# Editing a Helical Minibinder Against Signal Peptidase I

The binder covers a largely hydrophobic surface of signal peptidase I from Acidobacteriota, formed by a helix near the start of the chain and neighbouring loops. All structures and outcomes described here come from prediction rather than measurement, and real binding may differ.

Target sequence: MAKAIKKAGWLETVFLLAGYLERYQIEGDSMTPTLQPGDEVVIDPRGMLNSGDIVVIRHPFKSDVVMVKRIEEIEEDGSLYLLSDNPEGSQDSRTFGAVPIKYLKGKVVAVI

Starting minibinder, 71 residues: GKPPEELTEAELLTEMLRTVMDLIPVIRLFKAAHDNGDPVRAAGHQAIIDRLAARYEAYERALNAIYAARN

Predicted starting complex, target first:
């Protein structure tokens, strides 16, 4: 069950200008139809993580690859079990297992 | 004050702007504490930021409900 993503407003704009939150442009299609390639999102590098959250995270085994995935479950050791929203063949934790938190860039909190 | 659901569009916009203006100095204090390696002060400022953001979001939800009712 996908959770709707908030549209960025004045709050997110101030947070971006002040450097408190970060802008990220979606690459790839792993989160379709929820997010499309080219979508601009606001990410929080320090926000509390919950199941259902969408995160921008580095691939643990492919240097220079950044992924966007949904948290299905947070493991006891803090690792993130990640799933793509797109049913078409994207690799996720079903293939590579849970991902340690050190690879996290931030959680998506709004769409621009 | 009134609950956000009882405010007019103009009042909601005013409260949202006021809240954003209150956030700016707290964000600056957070960054200064963080840059100076003072995690206790940084956490204190972050708690204030979180509280102000929640207040803003409550006003924003009420404002969006007004706009939705106009369509």
């Amino acid at each position: 069950m996908a959770k709707a993503i908030k549209k960025a407003g004045w709050l997110e704009t101030v947070f971006l200008l002040a450097g408190y939150l970060e802008r990220y442009q979606i690459e790839g299609d792993s989160m379709t139809p929820t997010l499309q390639p080219g979508d601009e999102v606001v990410i929080d590098p320090r926000g509390m993580l919950n199941s259902g959250d969408i995160v921008v995270i580095r691939h643990p085994f492919k240097s220079d690859v950044v992924m966007v995935k949904r948290i299905e479950e947070i493991e006891e050791d803090g690792s993130l079990y990640l799933l793509s929203d797109n049913p078409e063949g994207s690799q996720d934790s079903r293939t590579f297992g849970a991902v340690p938190i050190k690879y996290l860039k931030g959680k998506v909190v709004a769409v621009i | 004050g009134k609950p956000p659901e009882e405010l007019t569009e103009a009042e909601l916009l005013t409260e949202m702007l006021r809240t954003v203006m209150d956030l700016i100095p707290v964000i600056r204090l957070f960054k200064a504490a963080h840059d100076n390696g003072d995690p206790v002060r940084a956490a204190g400022h972050q708690a204030i930021i979180d509280r102000l953001a929640a207040r803003y979001e409550a006003y924003e939800r009420a404002l969006n409900a007004i706009y939705a009712a106009r369509n």

The binder's first helix runs past the target's Trp10, Val14, Phe15 and Ala18 to the loop residues Tyr20 and Arg46. Its second helix also covers this face and forms salt bridges with target Lys6. Each design is made from, and compared with, the best so far, called the incumbent.

## 1. Position 56

With tryptophan in place of Tyr56, on the second helix, the design ranks far worse. The tyrosine packs against target Trp10 and Leu11, whereas the edited binder cannot be placed with confidence. The larger double ring may not fit beside them.

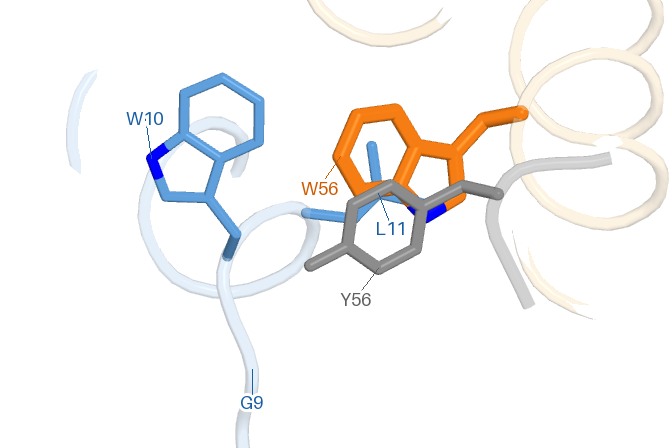
Tryptophan in place of Tyr56 near target Gly9, Trp10 and Leu11, with the old side chain gray, the new one orange and target residues blue. The close-ups each come from a single predicted structure, whose polar contacts are dashed; the text goes by what most predictions agree on, which may be fewer bonds.

## 2. Position 13

Arginine in place of Leu13, early in the first helix, reduces predicted binding. Leucine rests on target Trp10, and no reliable pose emerges with arginine. A charged side chain is plausibly a poorer cover for that ring.

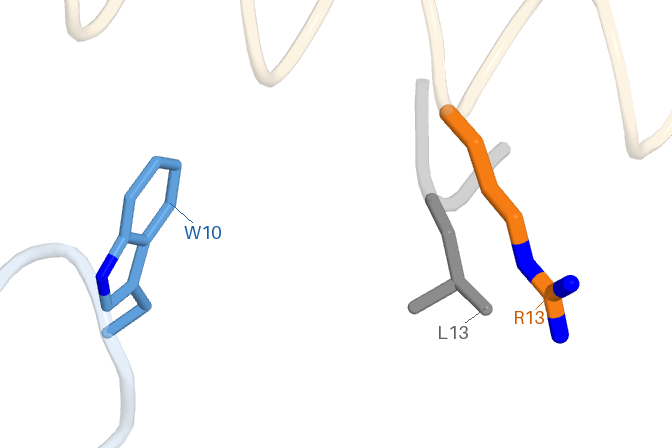
Arginine in place of Leu13, beside target Trp10.

## 3. Position 56

The modelled interface deteriorates with aspartate in place of Tyr56. Aspartate still touches target Leu11, but hydrogen-bonds to Trp10 instead of packing on it. Binder Val20 gains contact with Trp10, while Glu57 leaves target Leu11 and Glu60 loses its salt bridge to target Lys6. The new bond apparently cannot repay these losses.

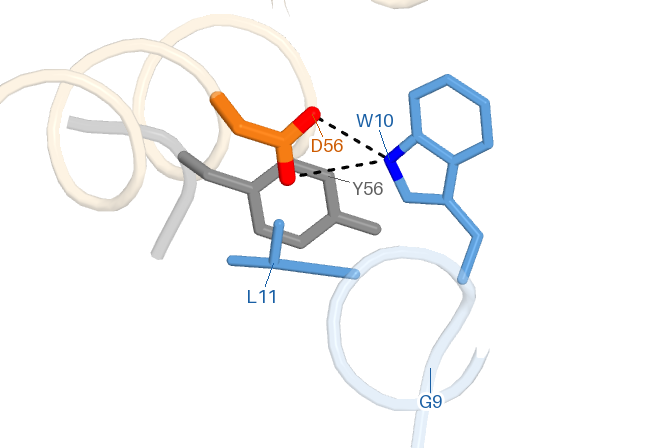
Aspartate in place of Tyr56, near target Gly9, Trp10 and Leu11.

## 4. Position 60

Arginine in place of Glu60, on the second helix, ranks worse. Glutamate forms a salt bridge with target Lys6, and the pose becomes uncertain once the charge is reversed. Two positive groups facing each other are a likely cause.

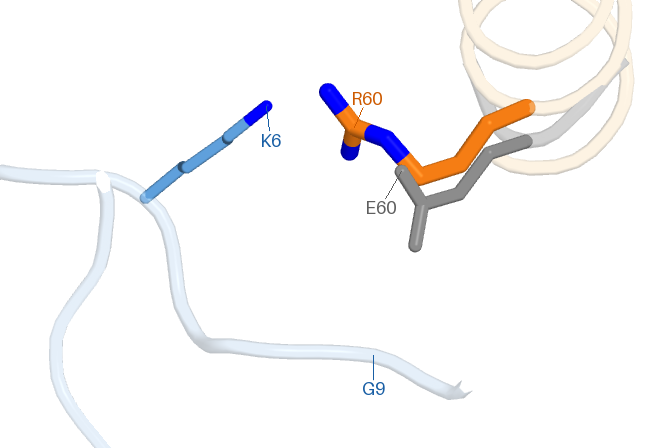
Arginine in place of Glu60, near target Lys6 and Gly9.

## 5. Position 30

With asparagine in place of Phe30, late in the first helix, predicted binding is greatly improved. Phenylalanine packs on target Tyr20 and Arg46, while asparagine only grazes Tyr20, and the binder shifts. Its Leu23 moves from target Phe15 to Trp10, its Ile27 gains Val14, and its Arg28 reaches Ala18. Binder Ile49 and Ala53 lose target Tyr20 and Phe15, respectively.

The bulky ring may have been obstructing a better seating of the helices. This design becomes the incumbent.

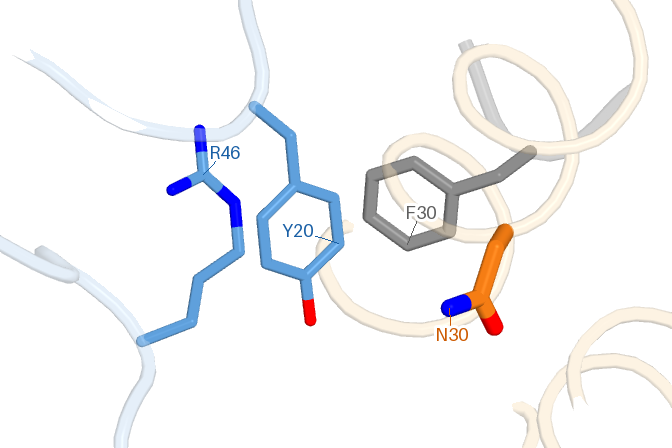
Asparagine in place of Phe30, near target Tyr20 and Arg46.

## 6. Positions 27 and 57

Valine in place of Ile27, together with isoleucine in place of Glu57, ranks much worse. On the first helix, Ile27 packs against target Val14, Phe15, Ala18 and Tyr20. On the second, Glu57 now lies against target Trp10 and hydrogen-bonds to it. The edited binder has no dependable pose, which could reflect shorter reach, the missing hydrogen bond, or both.

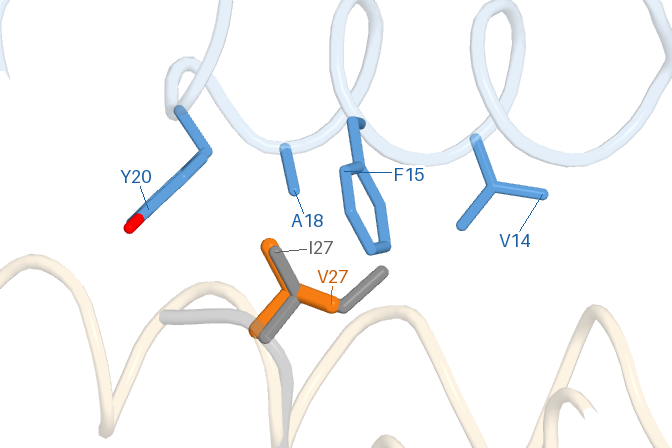
Valine in place of Ile27, among target Val14, Phe15, Ala18 and Tyr20.

## 7. Position 28

Predicted binding is reduced by isoleucine in place of Arg28, on the first helix. Arginine packs on target Ala18 and hydrogen-bonds to its backbone, while isoleucine makes no lasting contact. The binder shifts, bringing its Met16 and Leu17 onto target Trp10 and its Asn30 into a hydrogen bond with target Tyr20. However, binder Val20 and Ile27 lose target Val14, and Leu23 loses Trp10. The long arginine may help hold the helix in register.

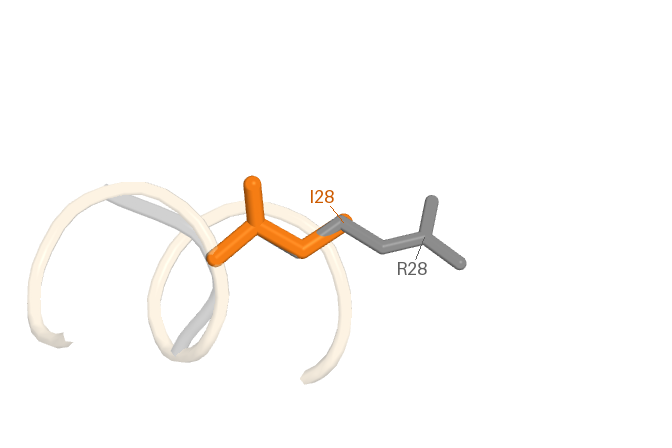
Isoleucine in place of Arg28, with the old binder laid onto the new pose and no target residue close enough to draw.

## 8. Position 31

With valine in place of Lys31, late in the first helix, the modelled interface deteriorates sharply. Lysine packs against target Gly19, Tyr20 and Arg46, despite sharing the arginine's charge. Valine leaves the pose unresolved, perhaps because it cannot span these loop residues.

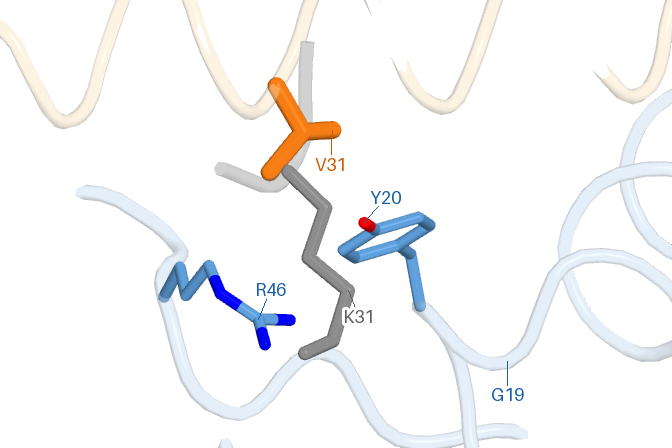
Valine in place of Lys31, near target Gly19, Tyr20 and Arg46.

## 9. Positions 23 and 30

Glutamate in place of Leu23 and aspartate in place of Asn30, both on the first helix, greatly reduce predicted binding. Leucine packs on target Trp10 and Val14, and asparagine only brushes target Tyr20. No trustworthy pose remains. Burying a carboxylate at position 23 would be costly, although the aspartate may also contribute.

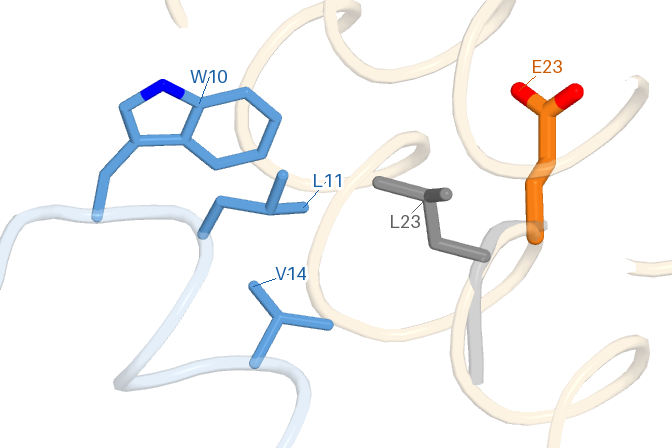
Glutamate in place of Leu23, laid onto the earlier design's pose near target Trp10, Leu11 and Val14.

## 10. Position 31

Glutamine in place of Lys31 ranks far worse. The lysine's contacts with target Gly19, Tyr20 and Arg46 give way to an uncertain pose, even though the edit removes a like-charge pairing. Taken with the valine result, this suggests that lysine's length, or possibly its charge, matters here.

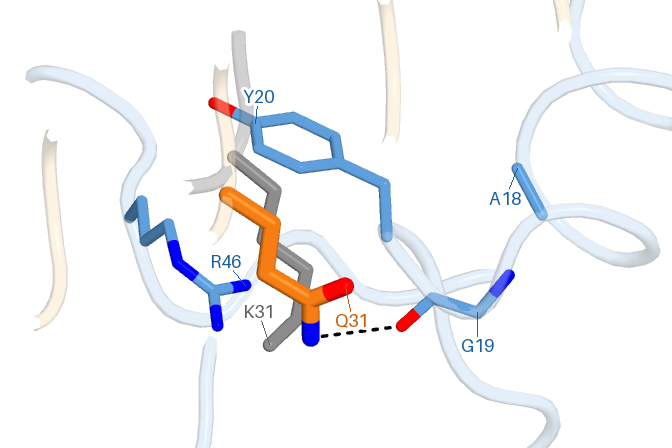
Glutamine in place of Lys31, near target Ala18, Gly19, Tyr20 and Arg46.

## 11. Positions 30 and 45

With leucine in place of Asn30 and tyrosine in place of His45, the modelled interface improves. Leucine packs on target Tyr20, which asparagine scarcely reaches. Position 45, on the second helix, has no stable target contact before or after. Leucine may supply a greasy contact without phenylalanine's bulk, but the two edits cannot be credited separately. Both are carried forward in the new incumbent.

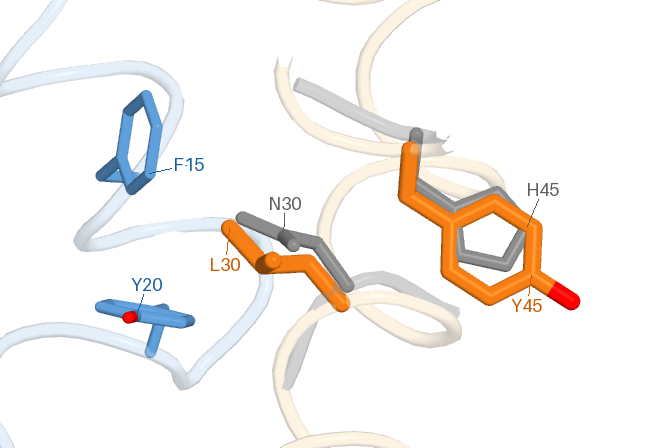
Leucine in place of Asn30 and tyrosine in place of His45, with target Phe15 and Tyr20.

## 12. Position 23

Phenylalanine in place of Leu23 strongly reduces predicted binding. The ring retains target Trp10 and Val14 and adds Leu11, but binder Glu57 loses both its hydrogen bond and its packing with Trp10. The extra bulk seems to gain one contact at the second helix's expense.

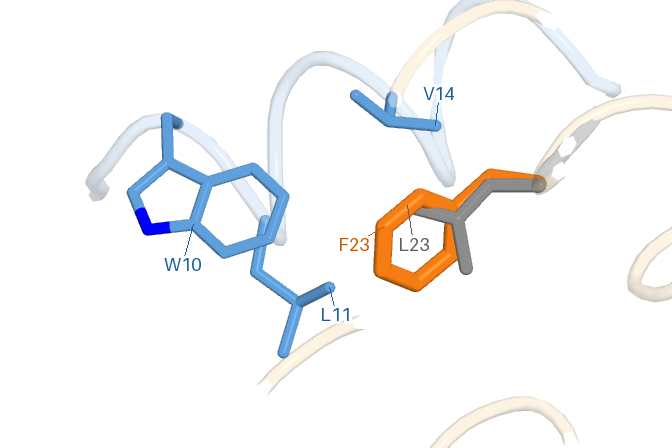
Phenylalanine in place of Leu23, against target Trp10, Leu11 and Val14.

## 13. Position 53

The design with leucine in place of Ala53, on the second helix, ranks much worse. Alanine touches target Trp10, and leucine reaches Leu11 as well. Meanwhile, binder Val20 and Ile27 lose target Val14, and Ile49 loses target Phe15. The larger side chain probably acts as a wedge.

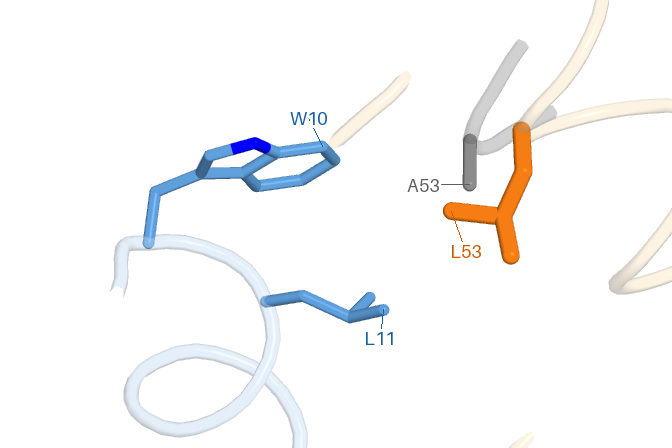
Leucine in place of Ala53, against target Trp10 and Leu11.

## 14. Position 27

With leucine in place of Ile27, the modelled interface deteriorates severely. Isoleucine fits among target Val14, Phe15, Ala18 and Tyr20, yet its isomer yields no settled pose. Since the two are alike in size and hydrophobicity, the site appears sensitive to where the side chain branches.

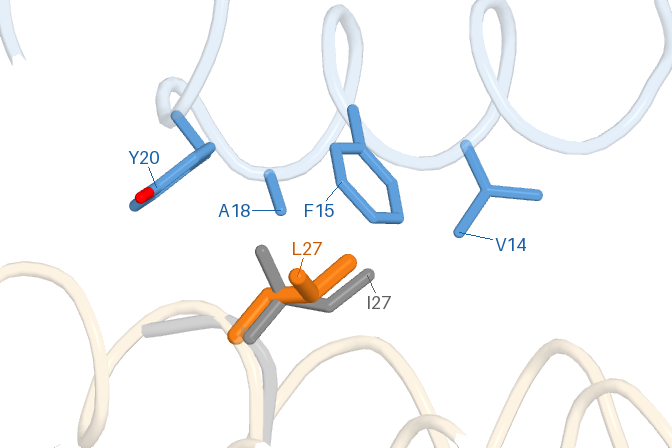
Leucine in place of Ile27, among target Val14, Phe15, Ala18 and Tyr20.

## 15. Positions 23 and 57

Pairing phenylalanine in place of Leu23 with lysine in place of Glu57 greatly reduces predicted binding. Phenylalanine again adds target Leu11 to Trp10 and Val14, while lysine keeps none of the glutamate's hold on Trp10. Binder Val20 also loses target Val14, and Ala53 loses Trp10. Phenylalanine alone carries a large penalty, so lysine's share is unclear.

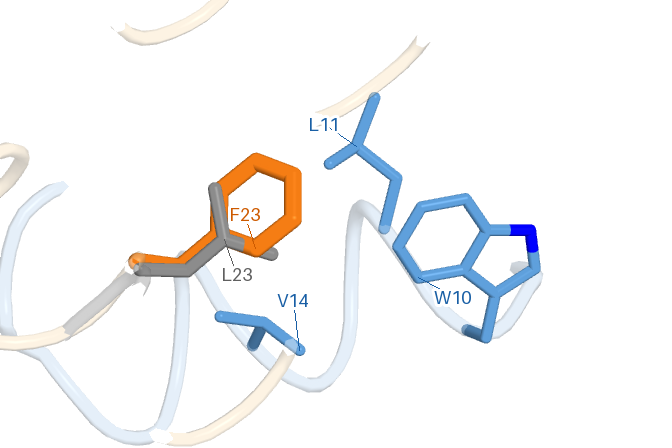
Phenylalanine in place of Leu23, beside target Trp10, Leu11 and Val14.

## 16. Position 27

Aspartate in place of Ile27 ranks far worse. The packing on target Val14, Phe15, Ala18 and Tyr20 is replaced by an indeterminate pose. A short, charged side chain is unlikely to suit a hydrophobic site that does not accept even leucine.

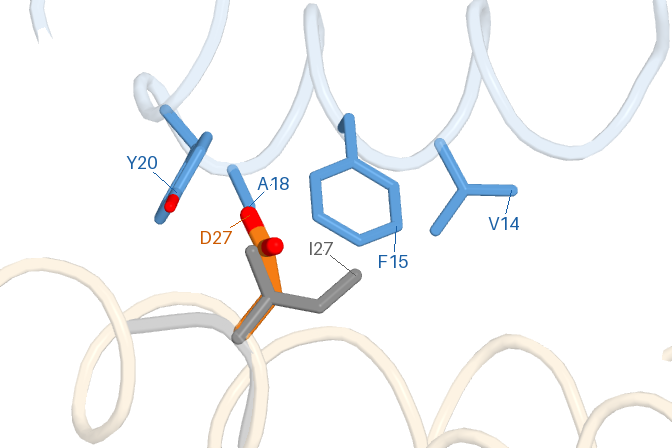
Aspartate in place of Ile27, laid onto the earlier design's pose among target Val14, Phe15, Ala18 and Tyr20.

## 17. Positions 30 and 67

Predicted binding falls steeply with tryptophan in place of Leu30 and arginine in place of Tyr67. Leucine packs on target Tyr20, whereas Tyr67, late in the second helix, has no consistent target contact. The edited binder cannot be positioned reliably. Crowding by tryptophan would agree with the earlier gain from removing phenylalanine, although the arginine cannot be ruled out.

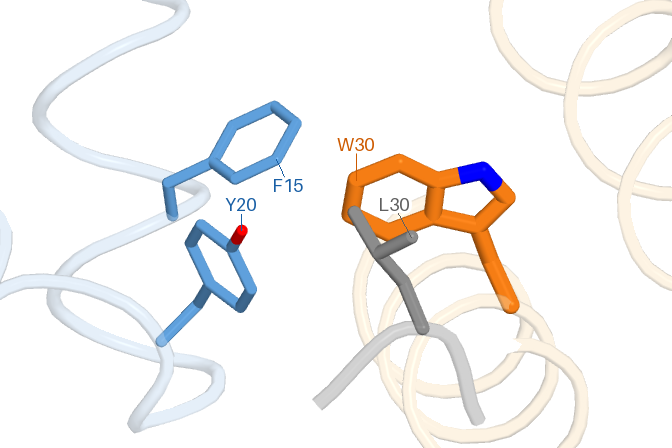
Tryptophan in place of Leu30, near target Phe15 and Tyr20.

## 18. Positions 24 and 56

With arginine in place of Ile24 and glutamate in place of Tyr56, the design ranks much worse. Ile24, on the first helix, packs on target Ala18, and Tyr56 on target Trp10. Both hydrophobic contacts are exchanged for charged groups, and no convincing pose is found. Either edit could be responsible.

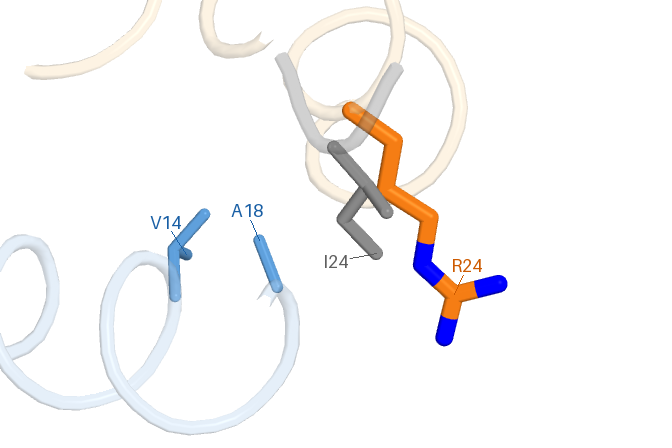
Arginine in place of Ile24, near target Val14 and Ala18.

## The resulting design and what the target wants

Design 11 is the best overall. It carries leucine in place of Phe30 and tyrosine in place of His45, has a confidently predicted interface, and ranks far better than the start.

Final sequence: GKPPEELTEAELLTEMLRTVMDLIPVIRLLKAAHDNGDPVRAAGYQAIIDRLAARYEAYERALNAIYAARN

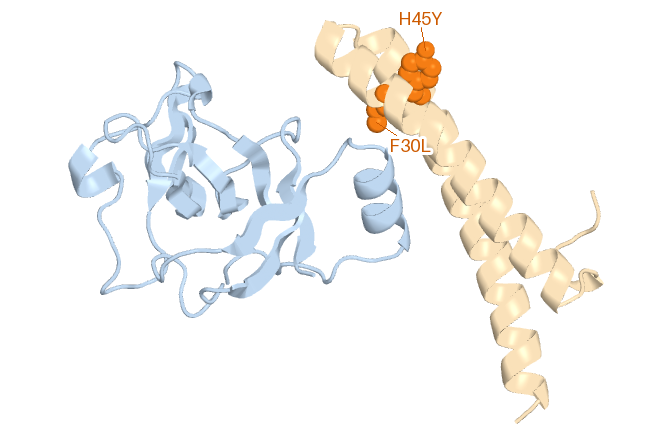
The final complex, with the target pale blue, the binder pale orange and side chains that differ from the start as orange spheres.

The predictions favor closely fitted hydrophobic side chains along the target helix. Binder position 27 needs isoleucine, which bridges target Val14, Phe15, Ala18 and Tyr20. It is supported by Val20 on target Val14, Ile24 on Ala18 and Ile49 on Phe15. Around target Trp10, the favored binder residues are leucine at 23, a small alanine at 53, tyrosine at 56 and a hydrogen-bonding glutamate at 57.

Toward the target's loops, the predictions favor a moderately sized, uncharged residue at binder position 30, such as leucine, and long side chains in Arg28 and Lys31. Binder His34 adds a hydrogen bond to target Tyr20, and Asp35 a salt bridge to target Arg46, although neither is tested by an edit.

The changes to avoid are large aromatic rings at binder positions 23 and 30, added bulk at 53 or 56, charges on hydrophobic contacts, and shorter side chains at 28 and 31. In these models, an extra local contact is a poor trade when it loosens the packing elsewhere.